Sequence changes in a nanobody directed at a BON domain-containing protein from a Planctomycetales bacterium

Target: MALSTDLKNASHPGQTSSTVDDIEREVEKRLHFSQHAGLRHITYRIDGGTVVLHGRVPSYYLKQLAQVKVTCVPGVECVENRIEVAVN

Starting nanobody, numbered sequentially along the chain: EVQLQASGGGFVQPGGSLRLSCAASGSISSIYVMGWFRQAPGKEREFVSAIRVIGGVLSYYADSVKGRFTISRDNSKNTVYLQMNSLRAEDTATYYCAPIFGDGSDLDYDYWGQGTQVTVSS

Structure prediction before any mutation:
């Protein structure tokens, strides 16, 4: 948890541009609160406008879905999908 | 309520090209991503490609179509396009477009796109 100072720099003086904190919140919501339980264990790192996804899912469909849901987040410019598919 | 209309399908020989269109109407302000799916007879619906239509452009492709298909958008027409090159017999399917909304909902939208038939055969 070494991000607190950067997360506090978010300002809302009429701009709609997302900060990293805003992007992280939206990514967390779409993965962690997903109806698809397999997405709730996915971890991510946000570097500017790039989201890097890690974890394991039981299907190729869930790997694709994680990427699409993160793609929904305004301010995301690139998604690097390193999720592994562990078919069971 | 959102309505999507897919069009541009047809008959083409292997190696040929087609461009599909998906026009959105109705409550379109809630659509964040438009995606293409396909379904061949006797098979389950399969994801093909998606593009973000809110904010900056970001595209995603299934591995089976990467390098052959290109998705694009024209926000002035609320339309996305799927350019399909180097078509193969296995691309034969009905192609559907469906929205993904800002809340991330994805289960109900398989019904919303109108399908267009793509047939690749010699």

All structures and binding outcomes here are predictions drawn from modeled interfaces, not measurements.

1. The model suggests that V33L leaves affinity for the target lower than before. Binder Val33, in CDR1, rests against Val68, Thr71 and Cys72 on a target helix. Leucine is also hydrophobic but reaches farther, and may not fit this spot. The variant has no reliable pose, so the starting design remains the incumbent.

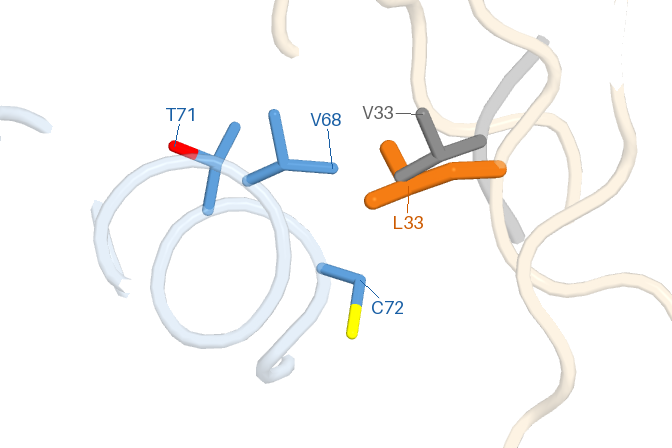
V33L beside target Val68, Thr71 and Cys72, with the old side chain gray, the new one orange and target residues blue. Throughout, dashed lines are the polar contacts of just the one model drawn; some don't hold up in repeat predictions, and the text doesn't count them.

2. Y32F/R52S/G104E likely makes the nanobody a looser binder than the incumbent. Binder Tyr32 lies against target Cys72, Arg52 in CDR2 hydrogen-bonds to the backbone of target Thr71, Val73 and Val76, and the backbone of Gly104 in CDR3 bonds to target Lys69. Serine probably cannot reach as arginine does, but no dependable pose emerges to assign blame.

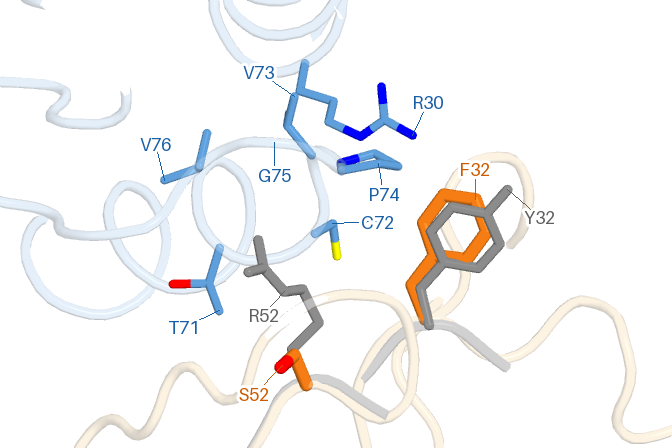
Y32F and R52S overlaid on the earlier pose, near target Arg30 and Thr71 through Val76.

3. With V33M/R52K/L58A, the predicted hold on the target loosens. Methionine lengthens binder position 33, lysine offers fewer hydrogen-bond donors than arginine, and alanine removes most of the CDR2 side chain that meets target Thr71, Val76 and Glu77. Any of these could matter, and the variant is not placed with confidence.

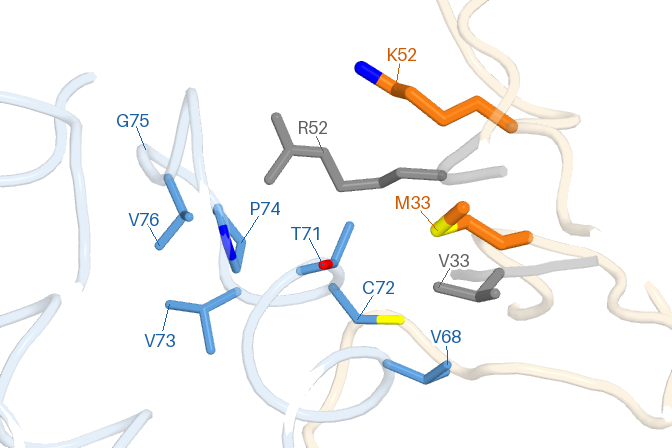
V33M and R52K near target Val68 and Thr71 through Val76.

4. The model suggests that R52T/I100D/D106M lowers affinity. In CDR3, binder Ile100 covers target Val68 and Cys72, while Asp106 forms a salt bridge with target Lys69. The changes put a charge at the nonpolar contact, remove one from the ionic contact and shorten residue 52. These are plausible costs, though the pose is too uncertain to confirm them.

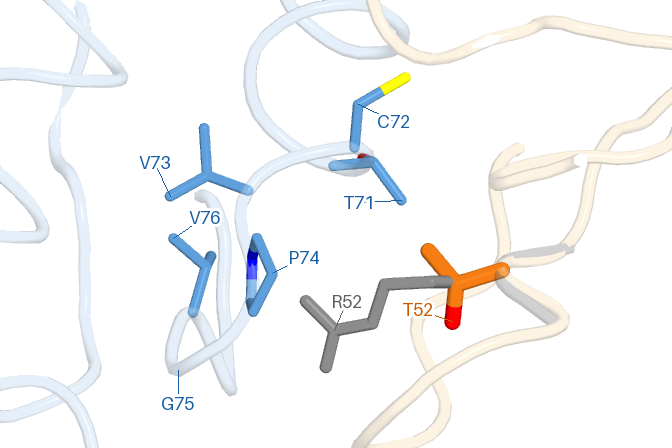
R52T overlaid on the earlier pose, beside target Thr71 through Val76.

5. L58N/I100H/G102A likely yields a looser binder. Two hydrophobic binder contacts become more polar, and a methyl group is added at Gly102, whose backbone hydrogen-bonds to target Arg30. Poorer nonpolar packing or a more constrained CDR3 may be responsible; no convincing complex is obtained.

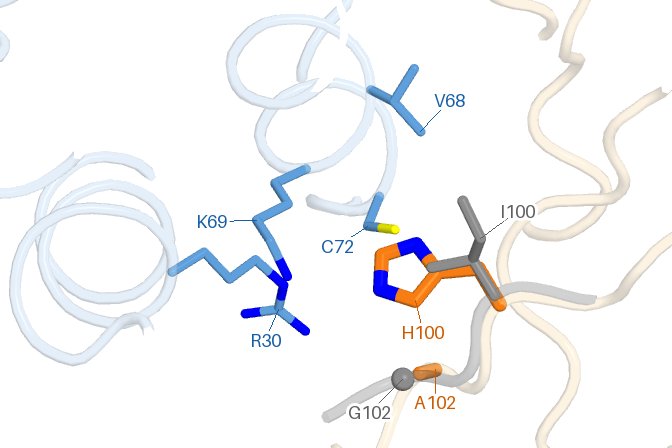
I100H and G102A overlaid on the earlier pose, with target Arg30, Val68, Lys69 and Cys72.

6. With V33M/R52T/G102P, the modeled hold loosens. Two of these changes have already appeared in weaker variants. The third, proline at binder position 102, restricts the backbone that meets target Arg30 and removes its amide hydrogen. Again the nanobody finds no settled position.

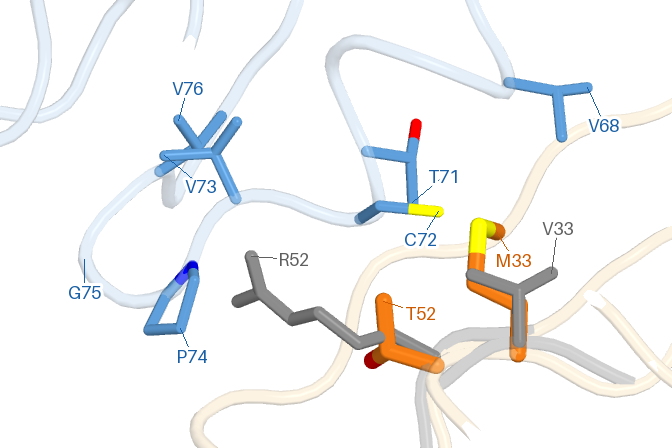
R52T and V33M overlaid on the earlier pose, near target Val68 and Thr71 through Val76.

7. The model suggests that Y32F/R52Y/D103T leaves affinity about where it was. The pose shifts, and binder Tyr52 hydrogen-bonds to target Arg30 and the Cys72 backbone. Binder Phe32 loses the contact with target Cys72, and Thr103 loses a marginal one with Arg30. Binder Val33 and Leu58 also give up packing, while Glu44, Phe47 and Ile100 gain contacts. The exchange appears even, suggesting that Arg52 is replaceable, and the incumbent stays.

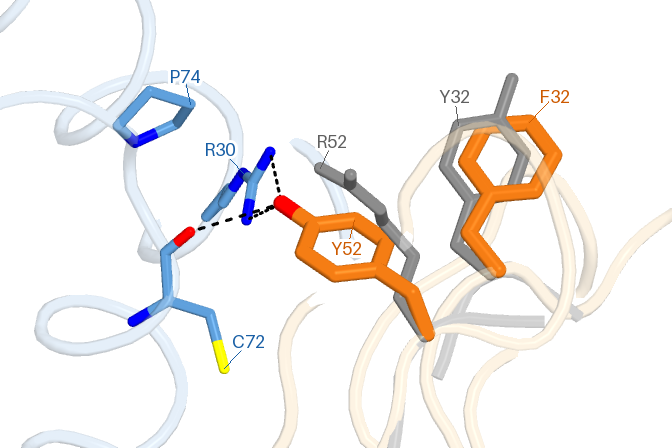
R52Y and Y32F with target Arg30, Cys72 and Pro74, the old binder overlaid on the new pose.

8. V57G likely makes the nanobody a tighter binder. Neither valine nor glycine at this CDR2 position touches the target consistently. The gain appears at binder framework residue Phe47, which now meets target Tyr61 and Leu65 and forms a backbone hydrogen bond to Gln64. Glycine may let the loop relax so that the framework seats better. This variant becomes the incumbent.

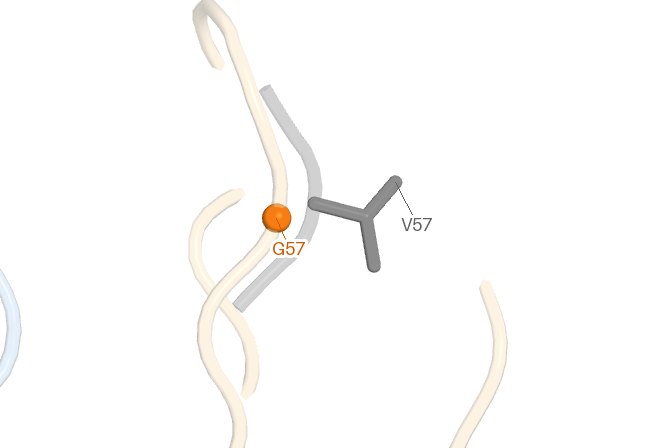
V57G, with the old binder overlaid on the new pose and no target residue near enough to draw.

9. With L58I/D103G/D108G, the predicted hold loosens sharply. In the incumbent, binder Leu58 contacts target Thr71, while Asp103 and Asp108 only graze target Lys29 and Gln35. Isoleucine branches closer to the backbone, and the glycines may leave CDR3 too mobile. With no trustworthy pose, the contacts do not explain the size of the loss.

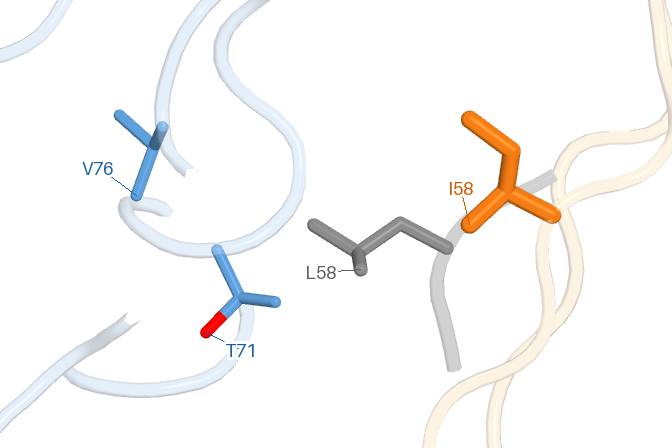
L58I beside target Thr71 and Val76.

10. The model suggests that L58S/G104F/Y109H leaves affinity far lower. Serine shrinks the binder's contact with target Thr71, phenylalanine adds bulk where the CDR3 backbone approaches target Lys69, and histidine replaces a tyrosine lying against target Tyr61. Crowding at position 104 is one possible cause, but the variant cannot be placed reliably.

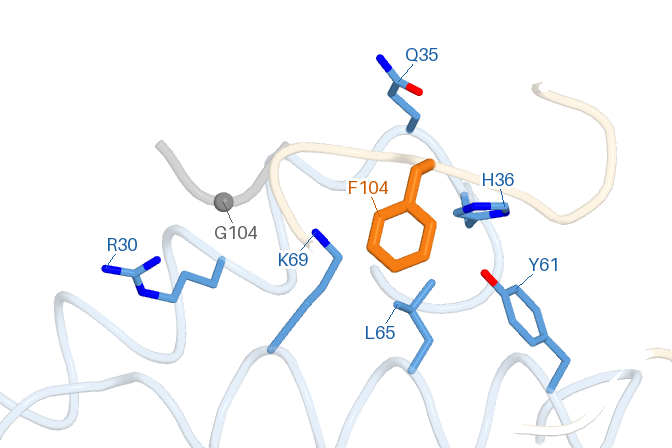
G104F overlaid on the earlier pose, among target Arg30, Gln35, His36, Tyr61, Leu65 and Lys69.

11. R52L/V53T/I100H likely gives a much looser binder. Leucine cannot make the hydrogen bond that binder Arg52 now forms with the target Cys72 backbone, and histidine puts a polar ring where Ile100 meets target Val68. Binder Val53 has no persistent contact to lose. No credible pose results, and the effects cannot be separated.

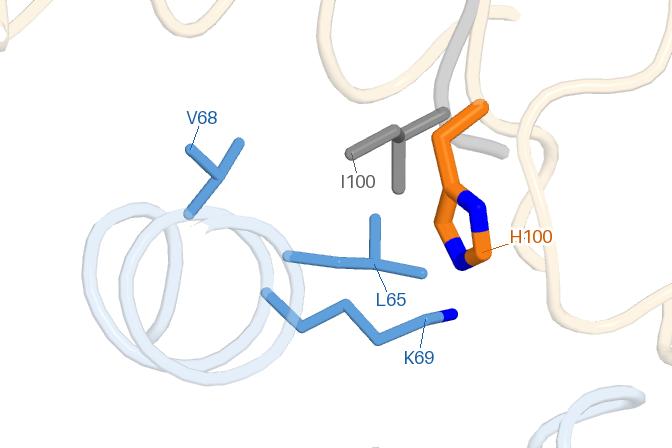
I100H overlaid on the earlier pose, near target Leu65, Val68 and Lys69.

12. With R52P/I54V/G56S, the predicted hold tightens. Binder Pro52 keeps the packing against target Cys72 without arginine's hydrogen bond, Val54 stays clear of the target, and Ser56 brushes target Pro74. Elsewhere, binder Tyr32, Phe37 and Asp106 gain contacts with target Arg30, Tyr61 and Ser34, respectively, while Leu58, Ile100 and Gly102 lose some. A reshaped CDR2 may improve the overall fit, though no single change can be credited. All three are carried forward.

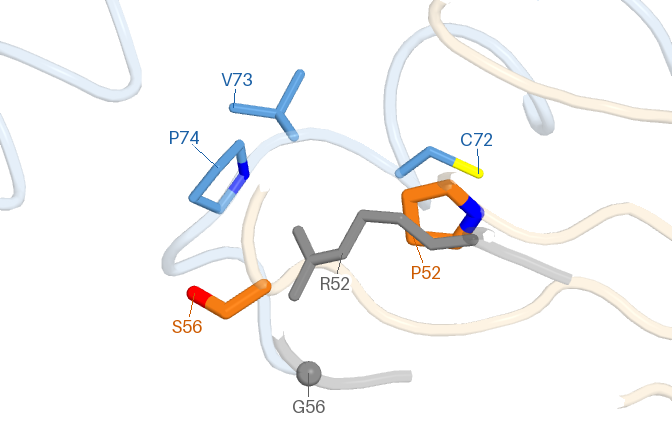
R52P and G56S beside target Cys72, Val73 and Pro74.

13. The model suggests that V53T/S56G/Y109E raises affinity. Restored binder Gly56 forms a backbone-to-backbone hydrogen bond with target Gly75, and binder Leu58 gains one with target Thr71. Positions 53 and 109 make no lasting contact before or after. Glycine plausibly lets CDR2 lie closer to the target loop, although the other changes may contribute indirectly. This variant is the new incumbent.

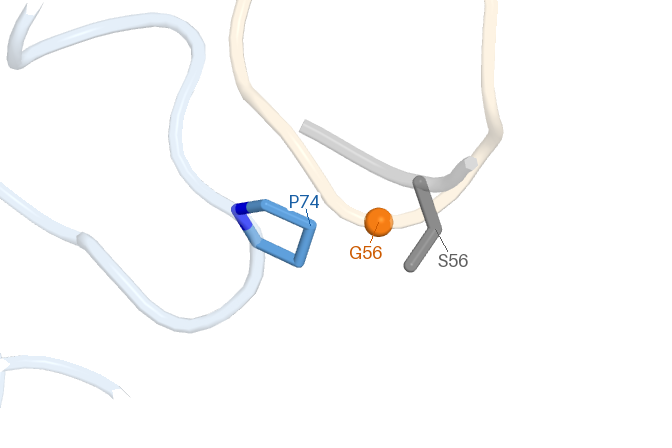
S56G beside target Pro74.

14. Y32I/L58V/S105G likely makes a looser binder than the incumbent. Binder Tyr32 by now lies against target Arg30 and Cys72 and hydrogen-bonds to the backbone of Lys69 and Val73; isoleucine only skims target Glu26 and Arg30. Binder Val58 still meets target Glu77 but lacks the backbone bond to Thr71. New backbone bonds from binder Gly105 to target Lys69, and from Gly102 to Lys29, apparently do not compensate.

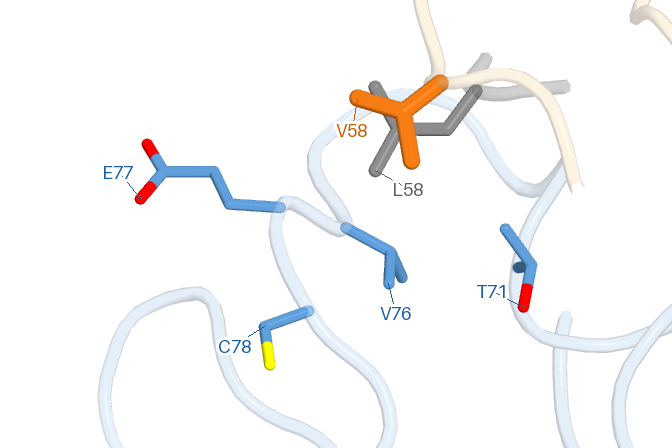
L58V with target Thr71, Val76, Glu77 and Cys78.

15. With P52E/G104N/D106Y, the modeled hold loosens greatly. The nanobody adopts a different pose: its Glu52 meets target Leu65 instead of Cys72, and its Asn104 bonds to the target Val79 backbone instead of Lys69. Binder Asp106 had engaged target His36 and Lys69, whereas tyrosine only grazes Gln67 and Thr71. Losing the CDR3 links to Lys69 may help displace the binder.

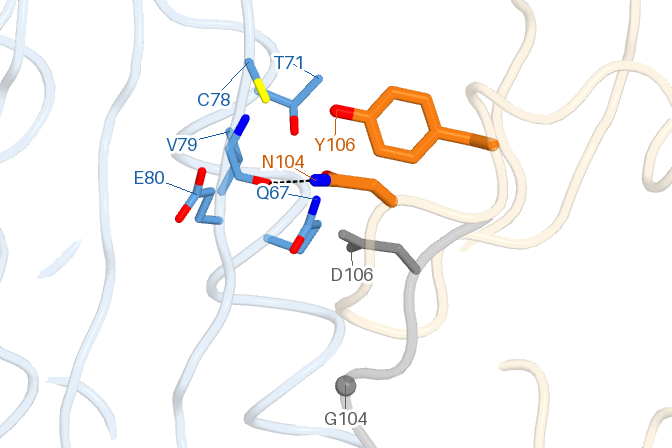
D106Y and G104N near target Gln67, Thr71 and Cys78 through Glu80, the old binder overlaid on the new pose.

16. The model suggests that Y32N/G104T/D106Y reduces affinity. Binder Asn32 and Thr104 keep none of their predecessors' steady contacts. Tyr106 settles against target Ser34 and Gln35, but gives up the hydrogen bond to His36 and the salt bridge to Lys69. All three original residues engaged target Lys69, which suggests that this polar network is worth more than the new aromatic packing.

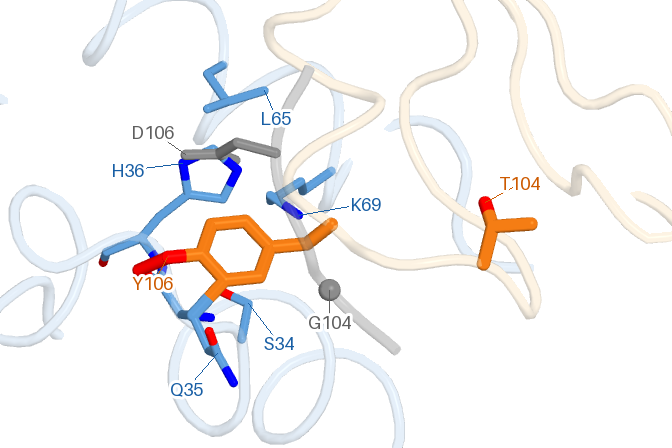
D106Y and G104T with target Ser34, Gln35, His36, Leu65 and Lys69.

17. Y32D/P52I/I100R likely produces a far looser binder. Aspartate removes the binder ring that spans target Arg30 and Cys72, and isoleucine replaces the proline next to Cys72. Arginine brings a long, charged side chain where binder Ile100 lightly touches nonpolar target Leu65 and Val68. Each could be costly, but no well-defined pose is available to distinguish them.

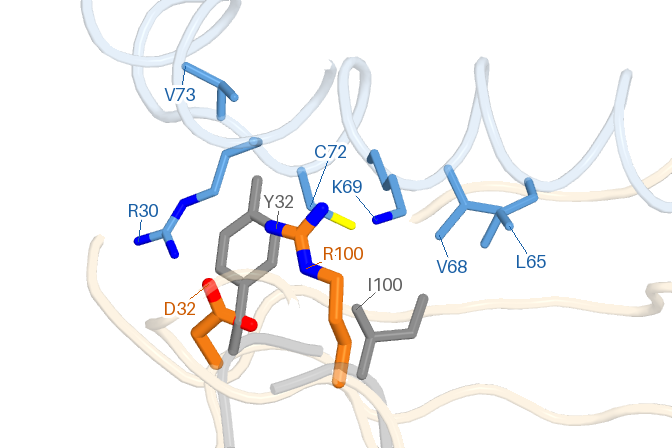
I100R and Y32D overlaid on the earlier pose, with target Arg30, Leu65, Val68, Lys69, Cys72 and Val73.

18. With G55R, the predicted hold is essentially unchanged. Binder Arg55, like the glycine, makes only glancing contact with target Pro74, although neighboring Val54 now rests against it. This part of CDR2 probably has room for a large side chain without offering it a partner. The incumbent is retained.

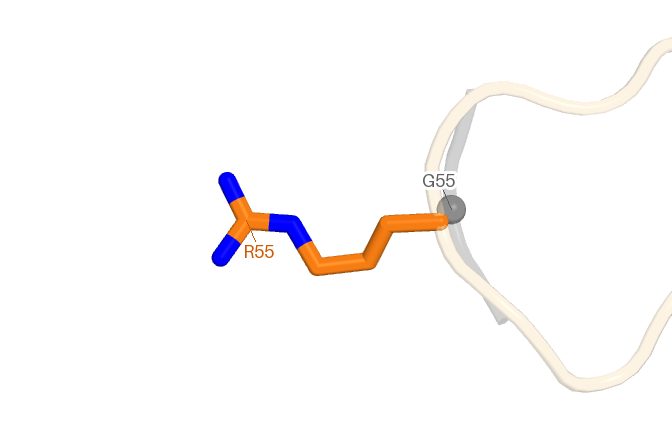
G55R, with no target residue near enough to draw.

The best design is variant 13, which carries R52P/V53T/I54V/V57G/Y109E. It has a confidently modeled interface and is predicted to bind far better than the starting nanobody.

Final sequence: EVQLQASGGGFVQPGGSLRLSCAASGSISSIYVMGWFRQAPGKEREFVSAIPTVGGGLSYYADSVKGRFTISRDNSKNTVYLQMNSLRAEDTATYYCAPIFGDGSDLDEDYWGQGTQVTVSS

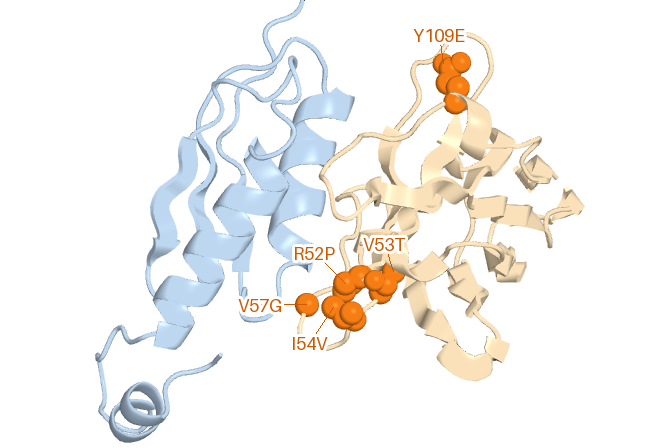
The final complex, with the target pale blue, the binder pale orange and side chains that differ from the start as orange spheres.

The predictions favor a binder that covers the target helix from Tyr61 to Cys72 with aromatic and compact nonpolar side chains. Binder Phe47 spans target Tyr61, Gln64, Leu65 and Val68, supported by framework Phe37, Arg45 and Tyr60, and by Ala50. Around target Cys72, the favored binder residues are Val33, Pro52 and Tyr32, the last combining ring packing with hydrogen bonds to the target backbone.

At the edges of this patch, the predictions favor close backbone approach and one charge pair. Binder Gly56 and Leu58 bond backbone to backbone with target Gly75 and Thr71, and glycine at 57 seems to help indirectly. In CDR3, Gly102 and Gly104 reach target Arg30 and Lys69, while acidic Asp106 pairs with target Lys69 and His36.

The predictions disfavor longer side chains at binder position 33, nonaromatic residues at 32, polar or charged ones at 100, and replacement of Leu58, Gly102, Gly104 or Asp106. Of these cautions, only V33L is tested alone; the rest are inferred from combined changes.